# Designing a minibinder against a Woesearchaeota endonuclease-like protein

The target is a PD-(D/E)XK endonuclease-like domain-containing protein from a Candidatus Woesearchaeota archaeon.

Target sequence: MVGQQSEARLVNRWLAKFHRTDPQWTRVRLGQVANHKEAKMYSVILRWADAVFLHDGKIHIVEGKLRPAPGAFGQLELYAELIKVTPEFSQYKSWHVVQILLTPIVDLNMVEQAKKKGILYEVFNDF

Starting binder: MFDFFFGENPEEHLKFLRFMRREFRKAIKSMLENGLISDEQYKRLISAMNRFFDMLEKELRERQ

Backbone model:
């Protein structure tokens, strides 16, 4: 048996397998900060997005969860707003945002909720 | 066994979530005050932040 799995490994293995040649960033801080104090507060308050990648003229935000819960949808929705005001991605501010919940398990209730919210539910367990 | 986490006390978790929401709100307001975002962007960010923390607090209460 492979060693203990983690959310970072899940995301990194998925990106390596399906999006290797796409421009991508992992552990991405989203939003803007006015000074160093605010930057420290962001690192305390906000978990940064697990990954962002560009594909087919769209910007994709990925959140990896070993066990998905409704909070992941809130997290993705917040990140979709923050990325629009993130200077590092300003050249893509008019691009469509694709939100992806990446998980090794199928939770039918969460699949249905993702569908209603327009969030892609991606299953991947080879990590 | 010593537990260095407040994680075993739901009321301390809730206090931490409320502190985090307050600090997040301050950060978003600071972006507005410094001209980094528009009023419309500010309203959308506040709404998204509140939905996120509301979901986290709901999940915390349902585990009690």
């Amino acid at each position: 048996m492979v060693g203990q799995q983690s959310e970072a490994r899940l995301v990194n293995r998925w990106l390596a397998k399906f999006h290797r040649t796409d421009p991508q960033w992992t552990r991405v801080r989203l939003g803007q900060v006015a000074n160093h104090k605010e930057a420290k507060m962001y690192s305390v308050i906000l978990r940064w997005a697990d990954a962002v990648f560009l594909h087919d003229g769209k910007i994709h935000i990925v959140e990896g969860k070993l066990r998905p819960a409704p909070g992941a949808f809130g997290q993705l929705e917040l990140y979709a707003e923050l990325i629009k005001v993130t200077p590092e991605f300003s050249q893509y501010k008019s691009w469509h945002v694709v939100q992806i919940l990446l998980t090794p398990i199928v939770d039918l209730n969460m699949v249905e909720q993702a569908k209603k919210k327009g969030i892609l539910y991606e299953v991947f367990n080879d990590f | 066994m010593f537990d260095f986490f407040f994680g075993e006390n739901p009321e301390e978790h809730l206090k931490f979530l409320r502190f985090m929401r307050r600090e997040f709100r301050k950060a978003i307001k600071s972006m507005l005050e410094n001209g980094l975002i528009s009023d419309e962007q500010y309203k959308r960010l506040i709404s998204a932040m509140n939905r996120f923390f509301d979901m986290l607090e709901k999940e915390l209460r349902e585990r009690q």

All structures and binding effects described here are computed predictions, and none has been measured.

## Trial 1: Met49 to Ile

Swapping binder Met49 to Ile ranks lower than the parent sequence, meaning the best design so far. Met49, in the second helix, only grazes target Leu78, and the variant cannot be placed reliably on the target. Isoleucine branches close to the backbone and may fit less easily than flexible methionine.

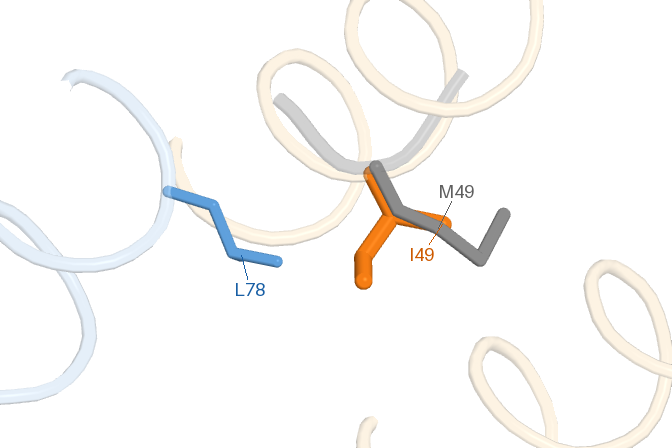
Met49 to Ile beside target Leu78, with the old side chain gray, the new one orange and target residues blue. Throughout, dashed lines are the polar contacts of just the one model drawn; the text follows the consensus of the predictions, so the two can differ.

## Trial 2: Phe24 to Ile, Leu36 to Tyr, Met55 to Trp

With Phe24 to Ile, Leu36 to Tyr and Met55 to Trp, computed binding goes down sharply. In the parent, first-helix Phe24 rests on target Leu46 and Leu78, loop residue Leu36 meets target Gln32 and Ala34, and second-helix Met55 covers target Pro70 and Gly71. Three separate patches change shape at once, and no dependable pose remains to show which matters.

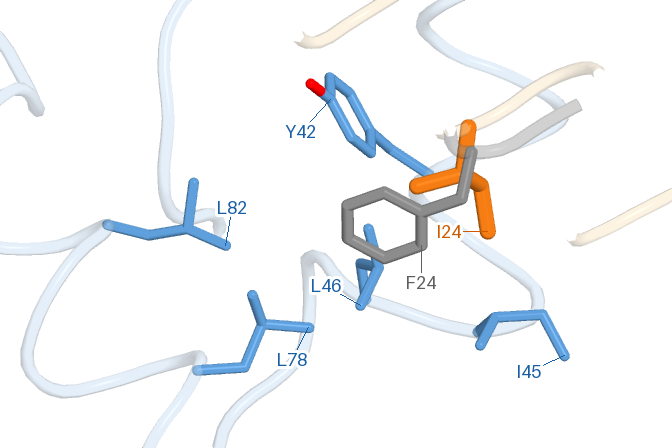
Phe24 to Ile, with target Tyr42, Ile45, Leu46, Leu78 and Leu82.

## Trial 3: Asn34 to Gly, Leu45 to Phe, Leu56 to Ile

The combination of Asn34 to Gly, Leu45 to Phe and Leu56 to Ile ranks far lower. Originally, Asn34 touches target Ala34, Leu45 sits against target Glu81 and Leu82, and Leu56 skims target Gly71. The variant's placement is uncertain. Glycine could loosen the end of the first helix, or the new ring could crowd the interface.

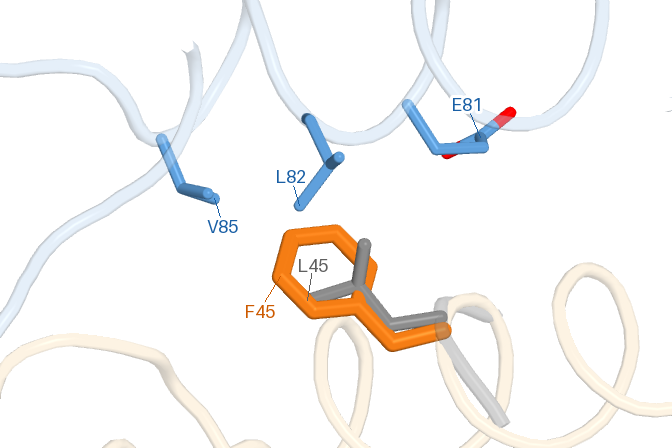
Leu45 to Phe, overlaid on the earlier pose, with target Glu81, Leu82 and Val85.

## Trial 4: Glu23 to Asp, Leu36 to Lys, Ala48 to Phe

Computed binding falls steeply for Glu23 to Asp, Leu36 to Lys and Ala48 to Phe. These swaps shorten the side chain against target Ile45, put a charge by target Gln32 and Ala34, and add a ring where alanine meets target Leu78. No convincing complex emerges, and their effects cannot be separated.

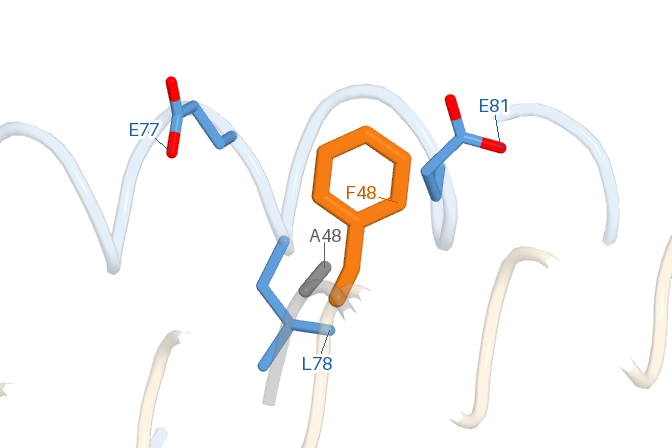
Ala48 to Phe, with target Glu77, Leu78 and Glu81.

## Trial 5: Met49 to Phe

Met49 to Phe ranks lower. Again, a light touch on target Leu78 gives way to an unreliable pose. So slight a contact does not explain the loss, but with both isoleucine and phenylalanine faring worse, I suspect methionine's slim, adaptable shape matters.

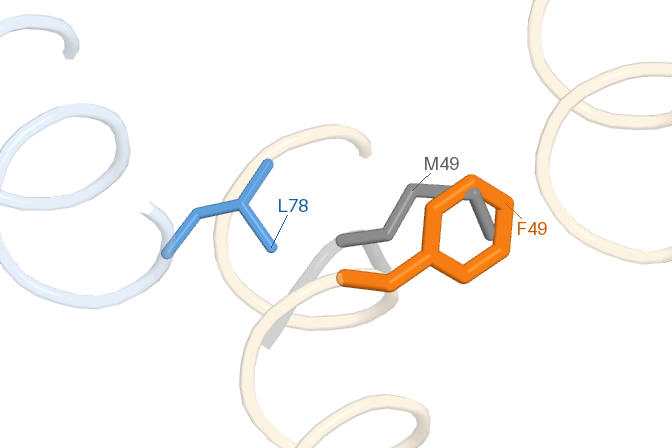
Met49 to Phe beside target Leu78.

## Trial 6: Ala48 to Ile

Ala48 to Ile alone sends computed binding far down. The alanine methyl lies against target Leu78, whereas the isoleucine variant has no well-defined placement. The binder's second helix probably approaches too closely for a larger side chain, which would also fit the phenylalanine result in trial 4.

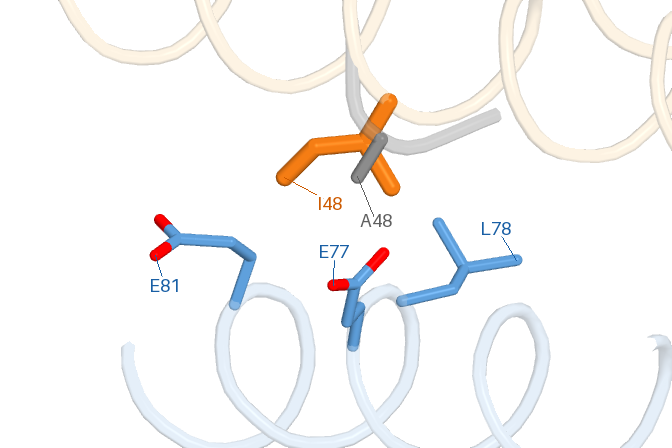
Ala48 to Ile, with target Glu77, Leu78 and Glu81.

## Trial 7: Leu45 to Glu

Changing binder Leu45 to Glu ranks far lower. Leucine supplies a nonpolar surface against target Glu81 and Leu82, and with glutamate the pose becomes uncertain. The likely cost is a partly buried negative charge, set beside another acid and a leucine that cannot compensate for lost water.

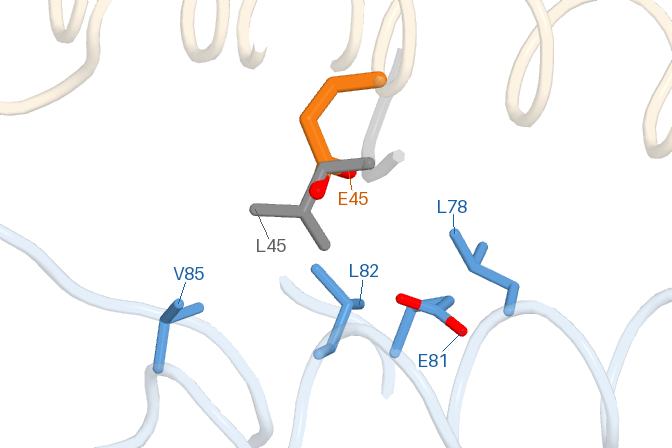
Leu45 to Glu, with target Leu78, Glu81, Leu82 and Val85.

## Trial 8: Ala27 to Trp

With Ala27 to Trp, computed binding goes up substantially. This first-helix alanine has no consistent contact with the target. Tryptophan reaches target Gly31, Tyr42 and Leu82 and hydrogen-bonds to the backbone of target Gln32. Its indole appears to fill unused space, offering both a broad nonpolar face and an NH donor. This variant becomes the parent sequence.

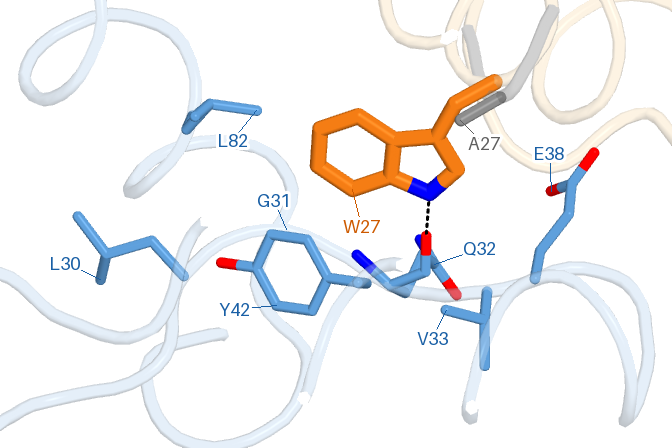
Ala27 to Trp, with target residues including Gly31, Gln32, Tyr42 and Leu82.

## Trial 9: Met1 to Phe, Glu23 to Asp, Leu36 to Ser

Together, Met1 to Phe, Glu23 to Asp and Leu36 to Ser rank lower. Phe1 loses methionine's faint contacts with target Trp48, Lys65, Gln75 and Tyr79. Asp23 gains a hydrogen bond to target Ser43, while Ser36 keeps target Gln32 but gives up Ala34.

The binder also shifts. Its Phe16 and Met20 now meet target Tyr42, which Trp27 leaves, and Ser30 loses its hydrogen bond to target Glu38. The new contacts apparently do not repay those lost.

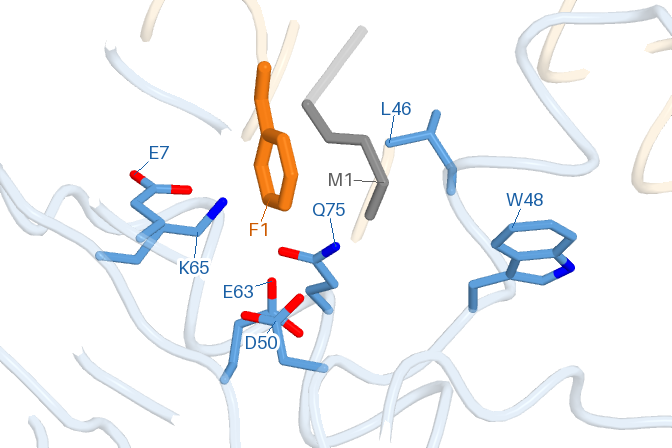
Met1 to Phe, with target residues including Trp48, Lys65 and Gln75.

## Trial 10: Asn34 to Tyr, Leu36 to Ile, Glu59 to Ile

A large drop in computed binding follows Asn34 to Tyr, Leu36 to Ile and Glu59 to Ile. The first two keep their partners around target Gln32 and Ala34. Ile59, late in the second helix, loses glutamate's contacts with target Ala69 and Pro70 and its hydrogen bond to the Gly71 backbone. Binder Gln41 also leaves target Val85. Losing the polar anchor is a plausible cause, though it is not tested alone.

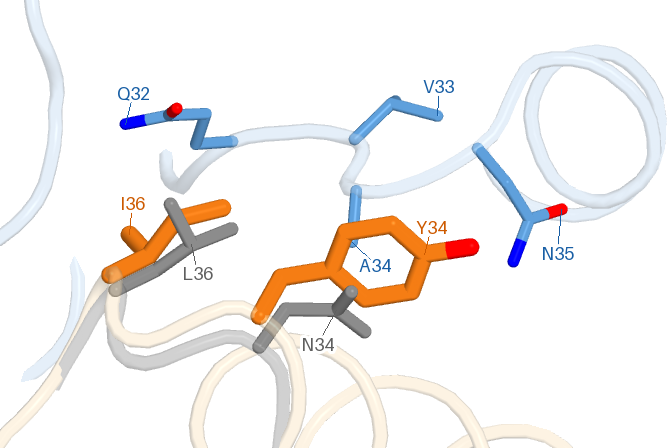
Leu36 to Ile and Asn34 to Tyr, with target Gln32, Val33, Ala34 and Asn35.

## Trial 11: Glu23 to Met, Phe24 to Leu, Gln41 to Ile

The variant with Glu23 to Met, Phe24 to Leu and Gln41 to Ile ranks lower. Met23 reaches target Met41, Tyr42 and Ile45, where this parent's glutamate has no lasting contact. Leu24 trades target Leu78 for Ile45, and Ile41 stays on target Val85. The added nonpolar contact brings no net benefit, and the contacts do not clearly explain why.

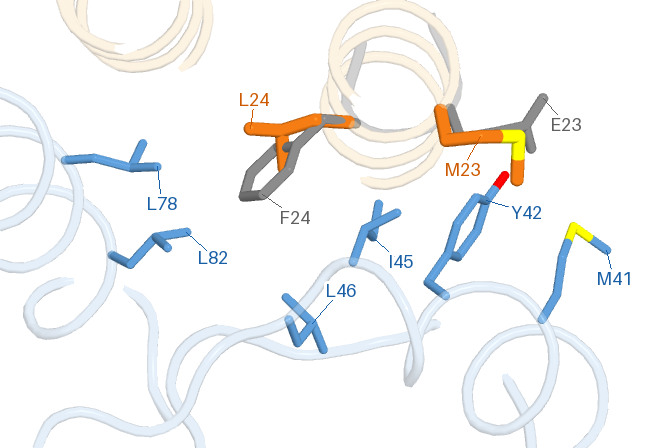
Phe24 to Leu and Glu23 to Met, with target residues including Met41, Tyr42, Ile45 and Leu78.

## Trial 12: Met1 to Gly, Leu45 to Ile, Phe52 to Trp

Computed binding goes up with Met1 to Gly, Leu45 to Ile and Phe52 to Trp. The binder's N-terminus now makes backbone hydrogen bonds, from Gly1 to target Glu7 and Asp50 and from Phe2 to target Lys65. Removing the side chain may let it settle closer.

Binder Ile45 retains target Glu81 and Leu82 and adds Val85. Trp52 keeps target Gly74, Gln75 and Leu78 and adds contact with Gly71, including a hydrogen bond to its backbone. Those glycines presumably leave room for a broad ring. Any of the swaps could contribute, and all three pass into the new parent sequence.

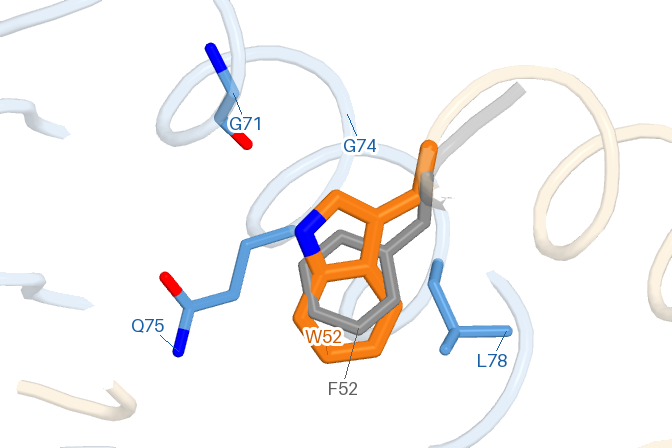
Phe52 to Trp, with target Gly71, Gly74, Gln75 and Leu78.

## Trial 13: Phe5 to Pro, Phe24 to Leu, Asn34 to His

Phe5 to Pro, Phe24 to Leu and Asn34 to His leave computed binding about level. Pro5 drops a marginal contact with target Met1, Leu24 keeps target Ile45 but loses Leu78, and His34 stays against target Ala34. A ring at binder position 24 therefore seems dispensable in this setting. The parent sequence stays.

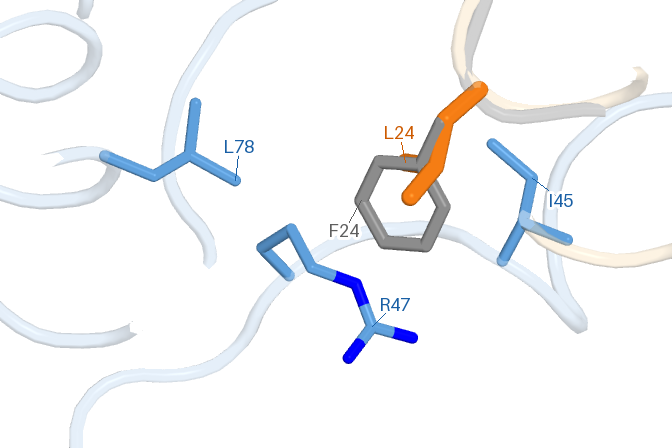
Phe24 to Leu, with target Ile45, Arg47 and Leu78.

## Trial 14: Met20 to Val, Ser30 to Trp, Trp52 to Tyr

Met20 to Val, Ser30 to Trp and Trp52 to Tyr together rank far lower. The shorter Val20 holds target Ile45 but loses Val44. Trp30 exchanges serine's hydrogen bond to target Glu38 for contact with Ala34. Tyr52 still covers target Gly74, Gln75 and Leu78 but loses Gly71 and its hydrogen bond. The binder's N-terminal tail also releases target Lys65 while gaining Glu63. These scattered losses may add up.

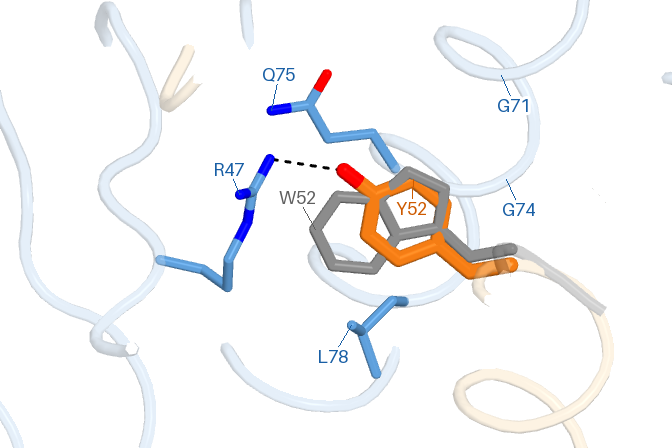
Trp52 to Tyr, with target Arg47, Gly71, Gly74, Gln75 and Leu78.

## Trial 15: Phe2 to Ile, Asp3 to Ile, Met31 to Leu

Computed binding goes down for Phe2 to Ile, Asp3 to Ile and Met31 to Leu. The parent's tail holds target Lys65 through the Phe2 backbone and an Asp3 salt bridge, while the isoleucines merely brush target Arg47 and Gln4. Leu31 adds target Val33 to its Gln32 contact, but Trp27 slips off target Gly31 and Ile45. Either the detached tail or the disturbed tryptophan could be responsible.

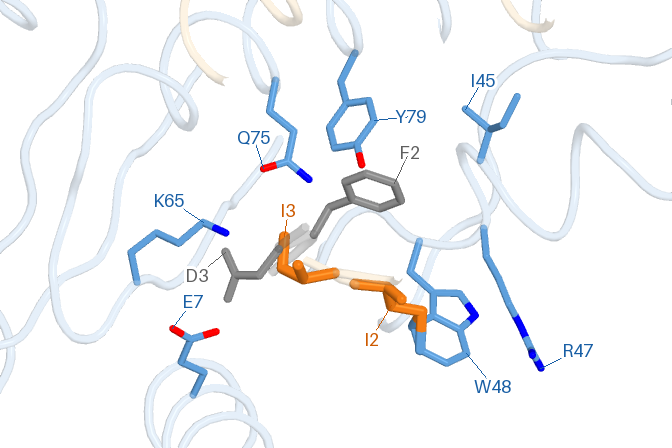
Phe2 to Ile and Asp3 to Ile, with target residues including Glu7, Arg47 and Lys65.

## Trial 16: Phe2 to Leu, Met20 to Glu, Ile37 to Glu

With Phe2 to Leu, Met20 to Glu and Ile37 to Glu, the design ranks far lower. Leu2 lies against target Leu46, and the tail loses its links to target Asp50 and Lys65. Glu20 also meets target Leu46, leaving Val44 and Ile45, while loop residue Glu37 disengages from target Val85. Carboxylates are probably poor partners for these nonpolar patches.

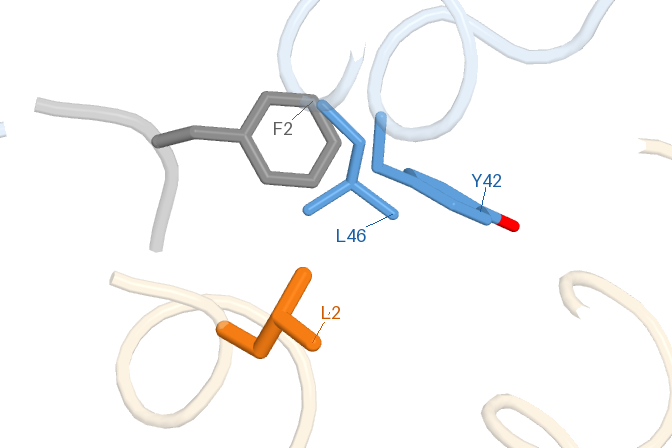
Phe2 to Leu, with the old binder overlaid on the new pose, beside target Tyr42 and Leu46.

## Trial 17: Asp3 to Ser

Asp3 to Ser ranks about the same, so the parent is retained. Aspartate forms a salt bridge with target Lys65 but also lies near the like charge of target Glu7. Serine only skims Lys65. The lost attraction and relieved repulsion may roughly cancel.

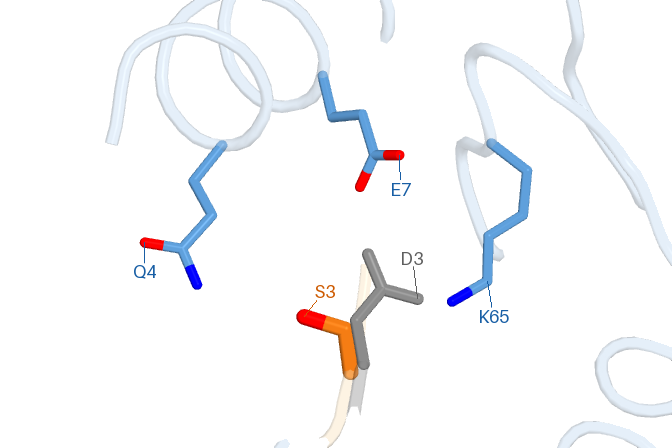
Asp3 to Ser, with target Gln4, Glu7 and Lys65.

## Trial 18: Asn34 to His

Computed binding is essentially unchanged by Asn34 to His, and the swap is not kept. Both side chains touch target Ala34 from the end of the first helix. Binder Asp3 loses its charge interactions here too, again suggesting that its salt bridge adds little overall.

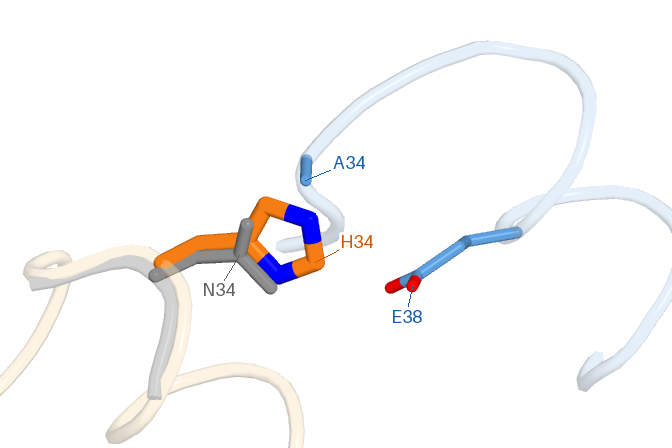
Asn34 to His, with target Ala34 and Glu38.

## The final design

The best design overall comes from trial 12 and carries Met1 to Gly, Ala27 to Trp, Leu45 to Ile and Phe52 to Trp. It ranks far higher than the start, with a confidently predicted interface.

Final binder: GFDFFFGENPEEHLKFLRFMRREFRKWIKSMLENGLISDEQYKRIISAMNRWFDMLEKELRERQ

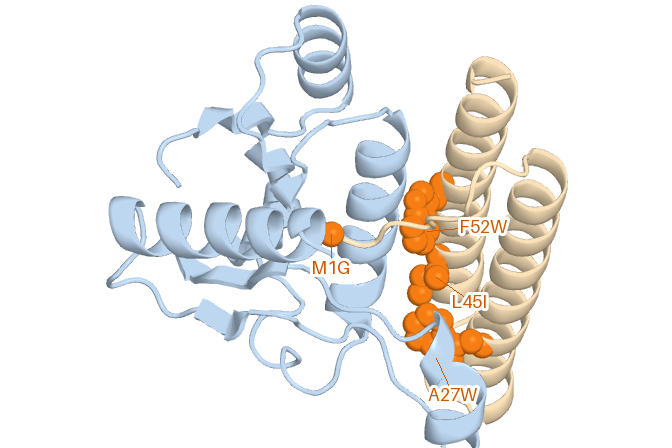
The final complex, with the target pale blue, the binder pale orange and side chains that differ from the start as orange spheres.

## What this target wants from a binder

The predictions favor a nonpolar core secured by hydrogen bonds to the target's backbone. The clearest gain is binder Trp27, which lies among target Gly31, Tyr42, Ile45, Leu46 and Leu82 and bonds to Gln32. Trp52 plays a similar role at target Gly71, though its benefit appears only alongside Gly1 and Ile45.

Along the target helix bearing Leu78, Leu82 and Val85, the binder does best with a small Ala48, a flexible Met49 and an aliphatic residue at 45. Evidence from combined swaps also favors nonpolar residues at binder positions 20 and 37, Ser30 facing target Glu38, Glu59 by target Gly71, and a tail whose backbone can reach target Glu7, Asp50 and Lys65. Binder positions 3 and 34 tolerate serine and histidine, respectively.

The predictions argue against bulk at binder position 48, isoleucine or phenylalanine at 49, and acids against the nonpolar surface, most clearly at binder position 45.